# Nanobody Design Against a YCII-Related Domain Protein

The target is a YCII-related domain-containing protein from Saccharomycetaceae.

Target sequence: MSEYVVVIKDHAGAEKLREQHGPEHFGNIPPLVDAGIVVCGGAMFNEEGSPVGSHIQIVADSREQVLEMLKKDVFARENVWDLESAIIYKFDCAVRKPM

Starting nanobody, numbered sequentially along the chain: EVQLVESGGGLVQPGGSLRLSCAASGRTLGDSNMAWFRQAPGQEREFVAGIVAYNDYTLYADSVRGRFTNSRDNSKNTLYLQMNSLRAEDTAVYYCAAQDEKKGGSILDPNGLHYWGQGTLVTVSS

Folding the sequences together gives this model.
Amino acid sequence: MSEYVVVIKDHAGAEKLREQHGPEHFGNIPPLVDAGIVVCGGAMFNEEGSPVGSHIQIVADSREQVLEMLKKDVFARENVWDLESAIIYKFDCAVRKPM
Amino acid sequence: EVQLVESGGGLVQPGGSLRLSCAASGRTLGDSNMAWFRQAPGQEREFVAGIVAYNDYTLYADSVRGRFTNSRDNSKNTLYLQMNSLRAEDTAVYYCAAQDEKKGGSILDPNGLHYWGQGTLVTVSS
Repeated sequence: MSEYVVVIKDHAGAEKLREQHGPEHFGNIPPLVDAGIVVCGGAMFNEEGSPVGSHIQIVADSREQVLEMLKKDVFARENVWDLESAIIYKFDCAVRKPM
Repeated sequence: EVQLVESGGGLVQPGGSLRLSCAASGRTLGDSNMAWFRQAPGQEREFVAGIVAYNDYTLYADSVRGRFTNSRDNSKNTLYLQMNSLRAEDTAVYYCAAQDEKKGGSILDPNGLHYWGQGTLVTVSS
């Protein structure tokens, strides 16, 4: 098991879809946090303050497992996320502090 | 209609073992997050063990870690709780619960579980 850093962009014009499916997306994050699978996550914003994608740090066995987890998310199923845009790397976390 | 039915409770001496079963019907629960909770008289329901469906990650309350094992047999649509080295403080009604993925929430919190069995009594007494 390794931690992975993920950056994934929304499809152009997906703002309304993100708003529509946000409750289901965010509602399914807590059990992944409970299990230690998701250790950090949130929305990314452009300079105008509009959401443009997501950042997630996921514990998984491989990059392929990370991609499979992303595909099961409502944001992937409902075409909020542009899965081809996903940047996924192993991450050796040197610092983690609560805000 | 989703139904969860617990079985396997009973009277056991301290240090003994029991295996609880939770049979699900009405839906395949292989993709559902599930948990065991317990409730002693006069107490709130307490998280015991959970299983996260995606990778079958299991998590445990500190009070049962190393003594209880949570597992799932998807071919039988059944969740198990193997309870070893039982203690008097483990006496409670044990509930199986499952999450509705449309609603979500923490599986450590009873409010994050949406389908509940009726419970099975475990009594640990010498």

All structures here, and all judgments of whether binding rises, falls or holds steady, are computed rather than measured.

## CDR3 and the neighboring loops

The starting nanobody is our template, the best design so far. The first mutant changes Glu101 to Gln and Ser106 to Trp, both in CDR3. The Glu101 backbone hydrogen-bonds to target Asn28, and Ser106 to target Asp34. Predicted affinity is reduced. The mutant cannot be placed reliably on the target. Losing the serine hydroxyl is a plausible cause, but the two replacements cannot be separated.

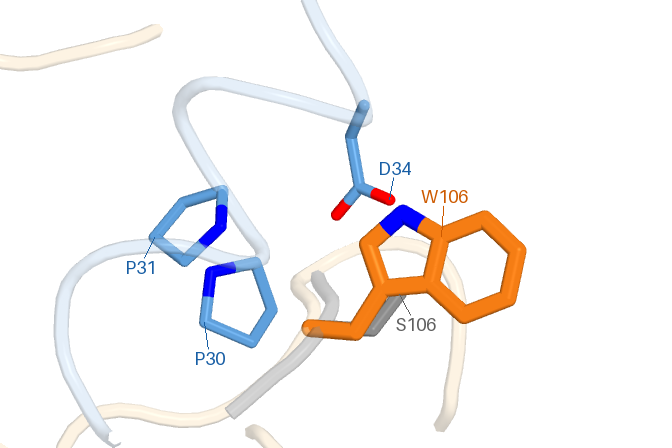
Ser106 to Trp, overlaid on the template's pose, with the old side chain gray, the new one orange, and target Pro30, Pro31 and Asp34 blue. Dashes in these pictures mark polar contacts in a single prediction; a bond that most other predictions lack is treated as absent in the text.

In CDR1, changing Asn33 to Gln lengthens a side chain resting against target Pro31. The modelled interaction is essentially unaffected. Glutamine keeps that contact, suggesting room for a longer amide. The template stays as it is.

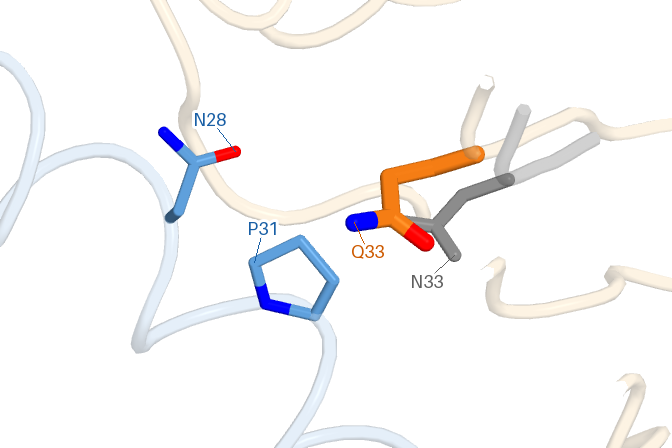
Asn33 to Gln beside target Asn28 and Pro31.

Next come Tyr57 to His in CDR2 and Leu108 to Gly in CDR3. The old residues touch target Ala35 and Asp34, respectively. The pair seems to hurt predicted binding. No dependable binding geometry emerges. Both replacements remove nonpolar surface, and either could be responsible.

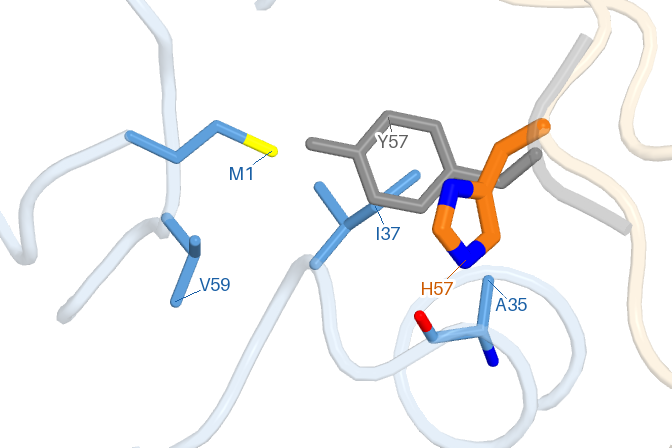
Tyr57 to His with target Met1, Ala35, Ile37 and Val59.

Another mutant combines Ser106 to Val with Ile107 to Leu. The serine and the Ile107 backbone hydrogen-bond to target Asp34, while the isoleucine also lies against target Pro31 and Asp34. The computed verdict is impairment. The new contacts are uncertain, but valine lacks a hydroxyl and leucine branches differently, so bonding, fit or both may suffer.

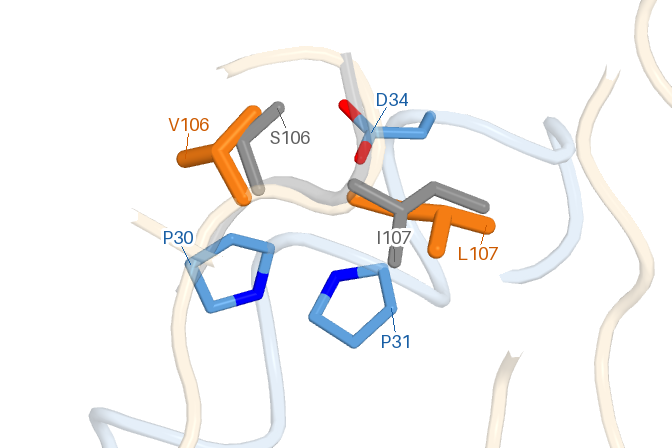
Ser106 to Val and Ile107 to Leu, overlaid on the template's pose, with target Pro30, Pro31 and Asp34.

Changing Leu108 to Ala alone trims a side chain that meets target Asp34. The expectation is that this weakens binding. The mutant's placement is unresolved; alanine is probably too short to supply leucine's packing.

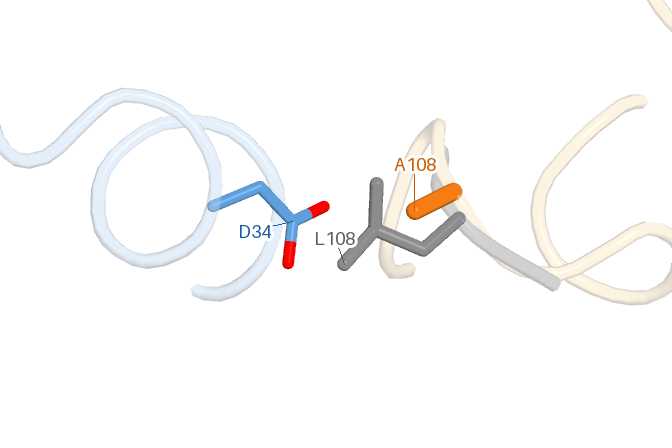
Leu108 to Ala, overlaid on the template's pose, beside target Asp34.

Now Gln99 to Trp accompanies Leu108 to Lys. In CDR3, Gln99 only grazes target Pro31, while Leu108 contacts target Asp34. The modelled complex shows impaired binding, with no trustworthy arrangement to inspect. Lysine could in principle pair with aspartate, but any such gain may be outweighed by the lost leucine or the bulky tryptophan.

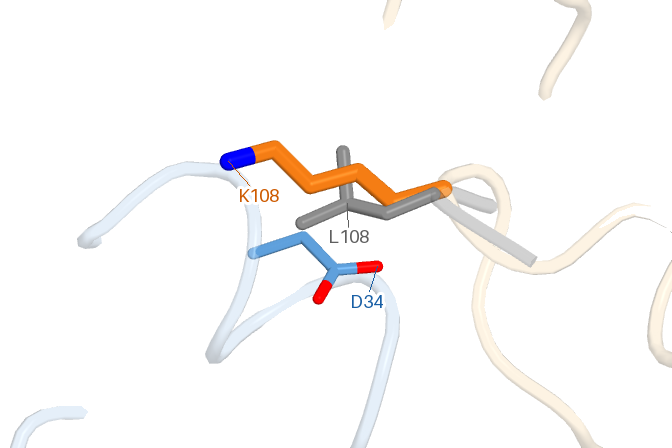
Leu108 to Lys, overlaid on the template's pose, beside target Asp34.

Changing Ile107 to His alters the residue lying against target Pro31 and Asp34. Predicted affinity is reduced, and the contacts cannot be assigned. A flat, polar imidazole probably suits the proline ring less well than a branched hydrocarbon does.

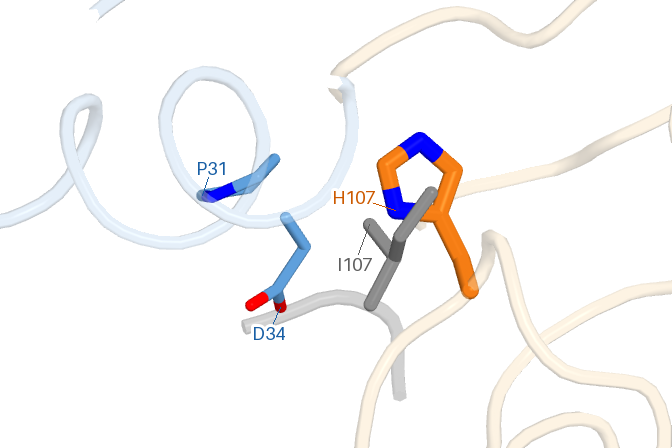
Ile107 to His with target Pro31 and Asp34.

The next mutant carries Tyr57 to Trp and Gly105 to Ala. Tyr57 touches target Ala35, and Gly105 in CDR3 shares a backbone-to-backbone hydrogen bond with target Gly27. The predicted strength of the interaction is about the same, yet the nanobody sits differently. Trp57 meets target Leu32, Ile37, Ile58, Ala60, Gln65 and Met69, while Ala105 skims target Asp34, Ala35 and Gly36. New packing may offset what the old arrangement provided. Neither replacement is kept.

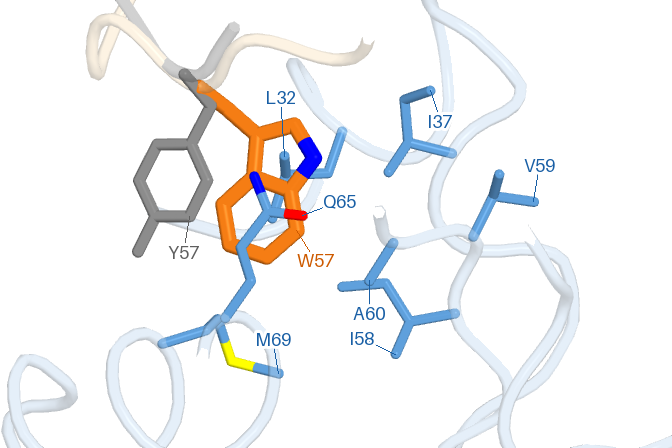
Tyr57 to Trp, with the old binder overlaid on the new pose, among target residues including Leu32, Ile37, Gln65 and Met69.

Changing Glu101 to Asp shortens the residue whose backbone bonds to target Asn28. This seems not to matter for predicted binding. The bond survives, and Asp101 lies near the like-charged target Glu24. One acid presumably offers no advantage over the other, and the starting design remains the template.

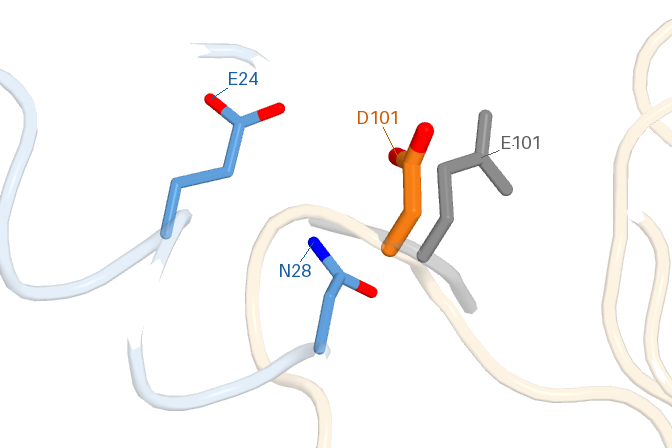
Glu101 to Asp near target Glu24 and Asn28.

## CDR2 and the loops along the target helix

Changing Tyr54 to Ile replaces a CDR2 ring that contacts target Gln65 and Met69 and hydrogen-bonds to the Gln65 backbone. The computed verdict is improvement. Ile54 settles against target Leu32 and Met69, and its backbone bonds to target Lys72. A compact hydrocarbon may fit this nonpolar patch better. This mutant becomes the template.

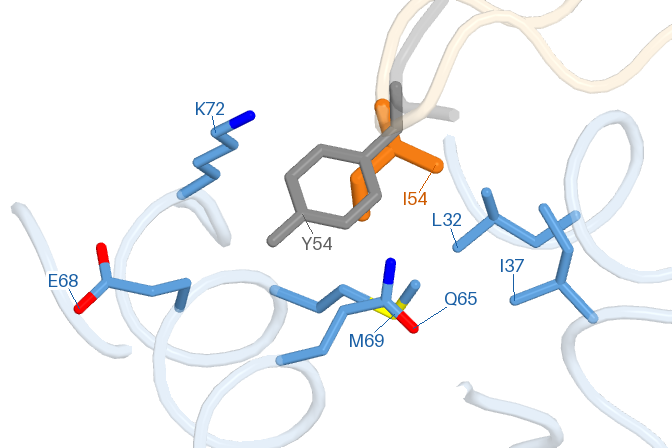
Tyr54 to Ile among target residues including Leu32, Gln65, Met69 and Lys72.

Next, Asn55 to Ile in CDR2 is paired with Glu101 to Val. Asn55 touches target Gln65, and Glu101 makes its backbone bond to target Asn28. The prediction is that the pair greatly strengthens binding.

Ile55 reaches target Leu32 and Ile37, while Val101 lies along target Glu24, Gly27 and Asn28. Elsewhere, binder Asn33 gains a hydrogen bond to target Asn28, Val52 trades target Ala35 for Leu32, Ile54 trades packing with target Met69 for Lys72, and Tyr57 leaves target Met1. Burying hydrocarbon and removing an acid near target Glu24 may both contribute. Both replacements enter the template.

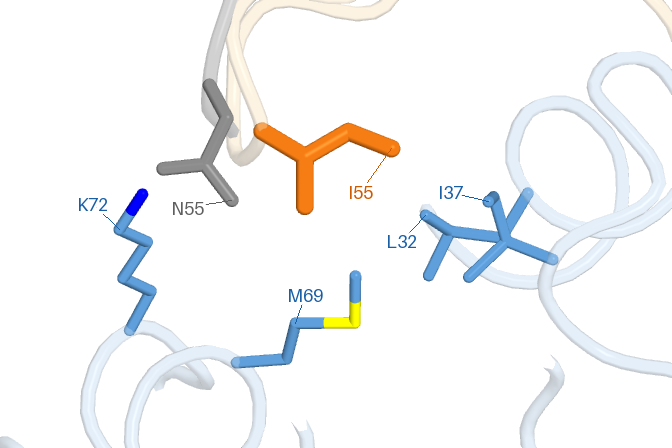
Asn55 to Ile, with the old binder overlaid on the new pose, near target Leu32, Ile37, Met69 and Lys72.

Changing Leu108 to Phe enlarges the side chain against target Asp34. The modelled interaction suffers. Phe108 retains that contact, while binder Leu59 gains target Ala35 and Val52 loses target Leu32. These contacts do not clearly explain the result, although the alanine mutant also suggests that leucine's size suits this position.

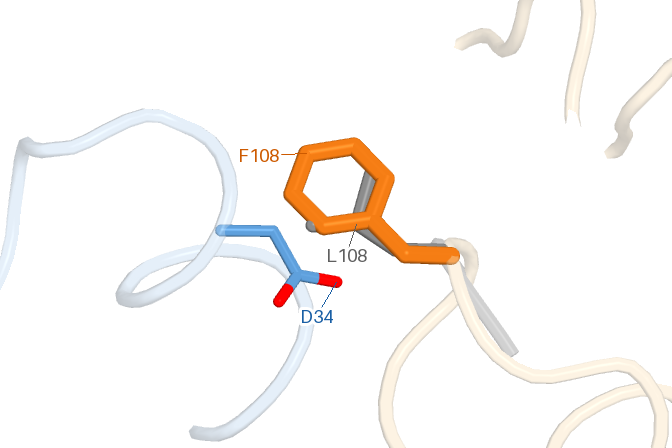
Leu108 to Phe beside target Asp34.

Another mutant joins Asn33 to Tyr with Val52 to Ile. Both old residues touch target Pro31; Asn33 also bonds to target Asn28, and Val52 in CDR2 meets target Leu32. The complex shows severely impaired binding in the prediction, and its geometry is uncertain. The larger side chains may crowd the helix or disrupt the hydrogen bond, but neither can be blamed individually.

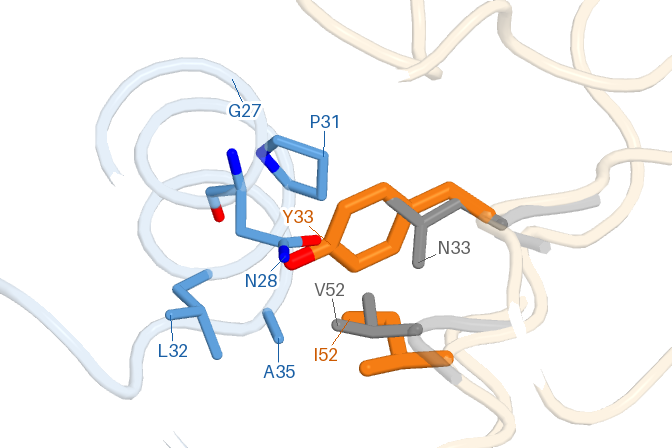
Asn33 to Tyr and Val52 to Ile, overlaid on the template's pose, near target Asn28, Pro31 and Leu32.

Changing Val101 to Thr swaps a methyl for a hydroxyl against target Glu24, Gly27 and Asn28. Predicted affinity is reduced. Thr101 makes a backbone bond to target Asn28 but loses valine's packing. The bond from binder Asn33 to target Asn28 disappears, and Val52 and Ile55 leave target Leu32. Gains elsewhere, including a salt bridge from binder Lys102 to target Glu24, apparently do not compensate. Since the two side chains are similar in shape, valine's nonpolar character probably matters.

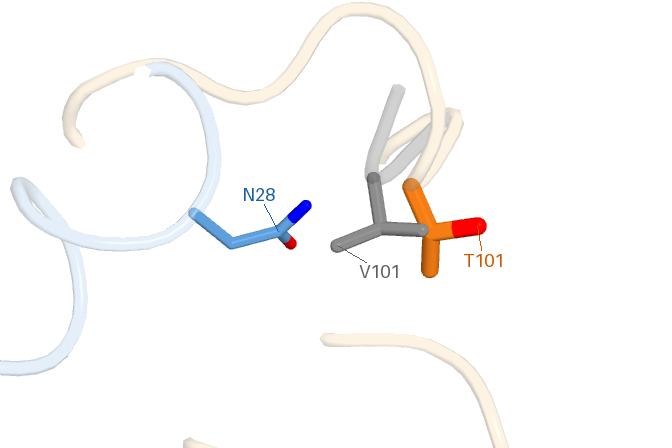
Val101 to Thr, with the old binder overlaid on the new pose, beside target Asn28.

## The CDR1 and CDR2 side of the interface

Changing Leu59 to Phe puts a ring at a CDR2 position touching target Asp34. The modelled interaction benefits. Phe59 covers target Asp34 and Ala35. Binder Ile55 gains target Met69 and Tyr57 gains target Ile37, although Ile54 loses its packing with target Lys72. The broader side chain may seat CDR2 more snugly. Phe59 joins the template.

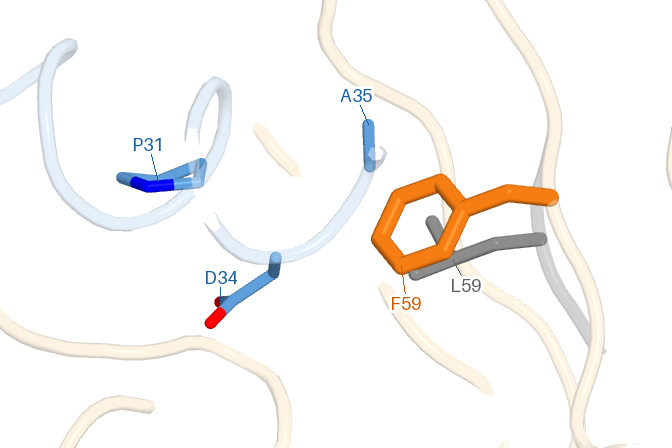
Leu59 to Phe with target Pro31, Asp34 and Ala35.

Changing Asn33 to Leu replaces the amide that bonds to target Asn28 and rests against Pro31. This seems to hurt predicted binding badly, and the nanobody has no well-defined placement. Leucine is similar in size but its side chain cannot hydrogen-bond, which points to a need for polarity, consistent with the earlier tolerance of glutamine.

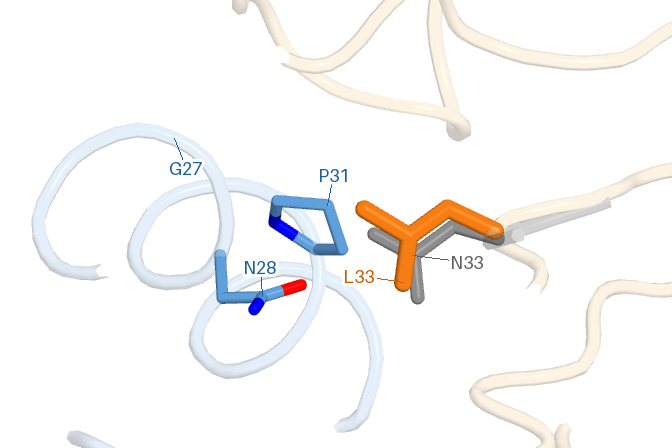
Asn33 to Leu, overlaid on the template's pose, with target Gly27, Asn28 and Pro31.

Changing Ile55 to Tyr alters the residue facing target Leu32, Ile37 and Met69. The computed verdict is no appreciable change. Tyr55 keeps those partners, reaches target Lys72 and hydrogen-bonds to the Met69 backbone, while binder Ile54 trades target Asn28 for Lys72. The ring probably does the same nonpolar job, and extra contacts need not bring a net gain. The template retains Ile55.

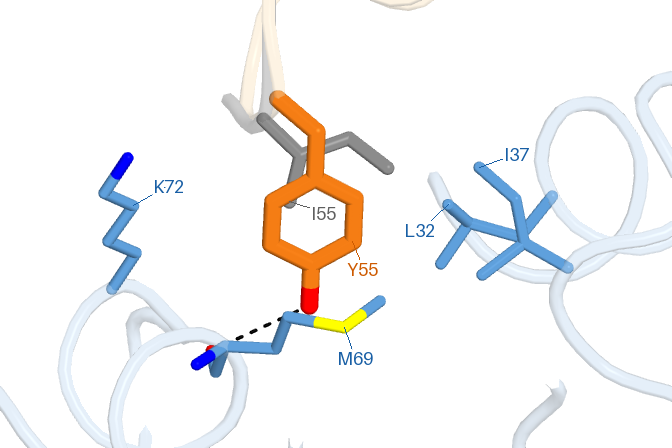
Ile55 to Tyr with target Leu32, Ile37, Met69 and Lys72.

Changing Ile55 to Lys introduces a charge at that same contact with target Leu32, Ile37 and Met69. The prediction is much weaker binding. The nanobody shifts, and Lys55 meets target Gln65 instead. Binder Asn33 and Ile54 lose their links to target Asn28, and Val52 leaves target Leu32. The cost of burying a charge likely drives this residue off the hydrophobic patch.

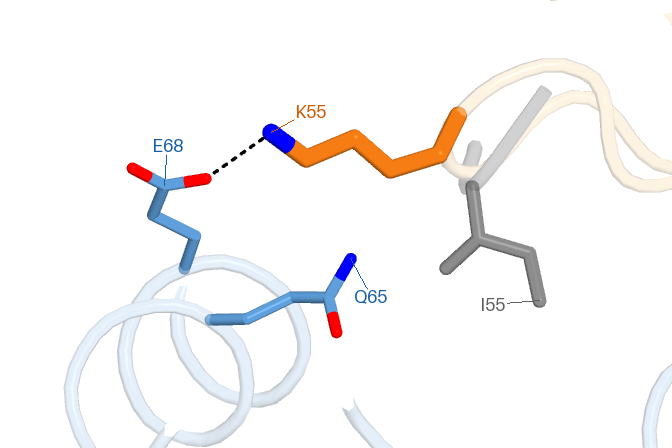
Ile55 to Lys, with the old binder overlaid on the new pose, near target Gln65 and Glu68.

## The whole interface

The best design carries Tyr54 to Ile, Asn55 to Ile, Leu59 to Phe and Glu101 to Val. It is predicted to bind far better than the starting nanobody, and its interface is modelled with confidence.

Its sequence is: EVQLVESGGGLVQPGGSLRLSCAASGRTLGDSNMAWFRQAPGQEREFVAGIVAIIDYTFYADSVRGRFTNSRDNSKNTLYLQMNSLRAEDTAVYYCAAQDVKKGGSILDPNGLHYWGQGTLVTVSS

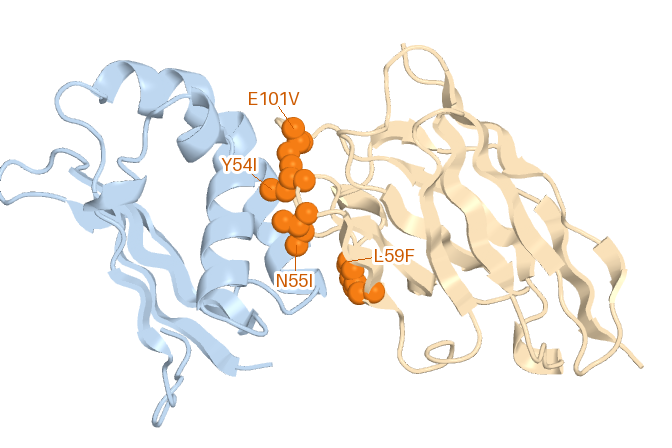
The final complex, with the target pale blue, the binder pale orange, and side chains that differ from the start as orange spheres.

The predictions favor nonpolar coverage of the target surface around Pro31, Leu32 and Ile37, supported by well-placed hydrogen bonds. In the binder's CDR2, that means isoleucine at 54, isoleucine or tyrosine at 55 against target Leu32, Ile37 and Met69, and phenylalanine at 59 over target Asp34 and Ala35. In CDR3, it means valine at 101 along target Glu24, Gly27 and Asn28, isoleucine at 107 against target Pro31, and leucine at 108 beside target Asp34.

They also favor an amide at binder position 33, where asparagine bonds to target Asn28. Binder Ser106, which bonds to target Asp34, seems worth keeping along with Val52 and Tyr57, although none of these is tested alone. The replacements the predictions advise against are lysine at 55, leucine at 33, threonine at 101, histidine at 107, and a much smaller or bulkier side chain at 108.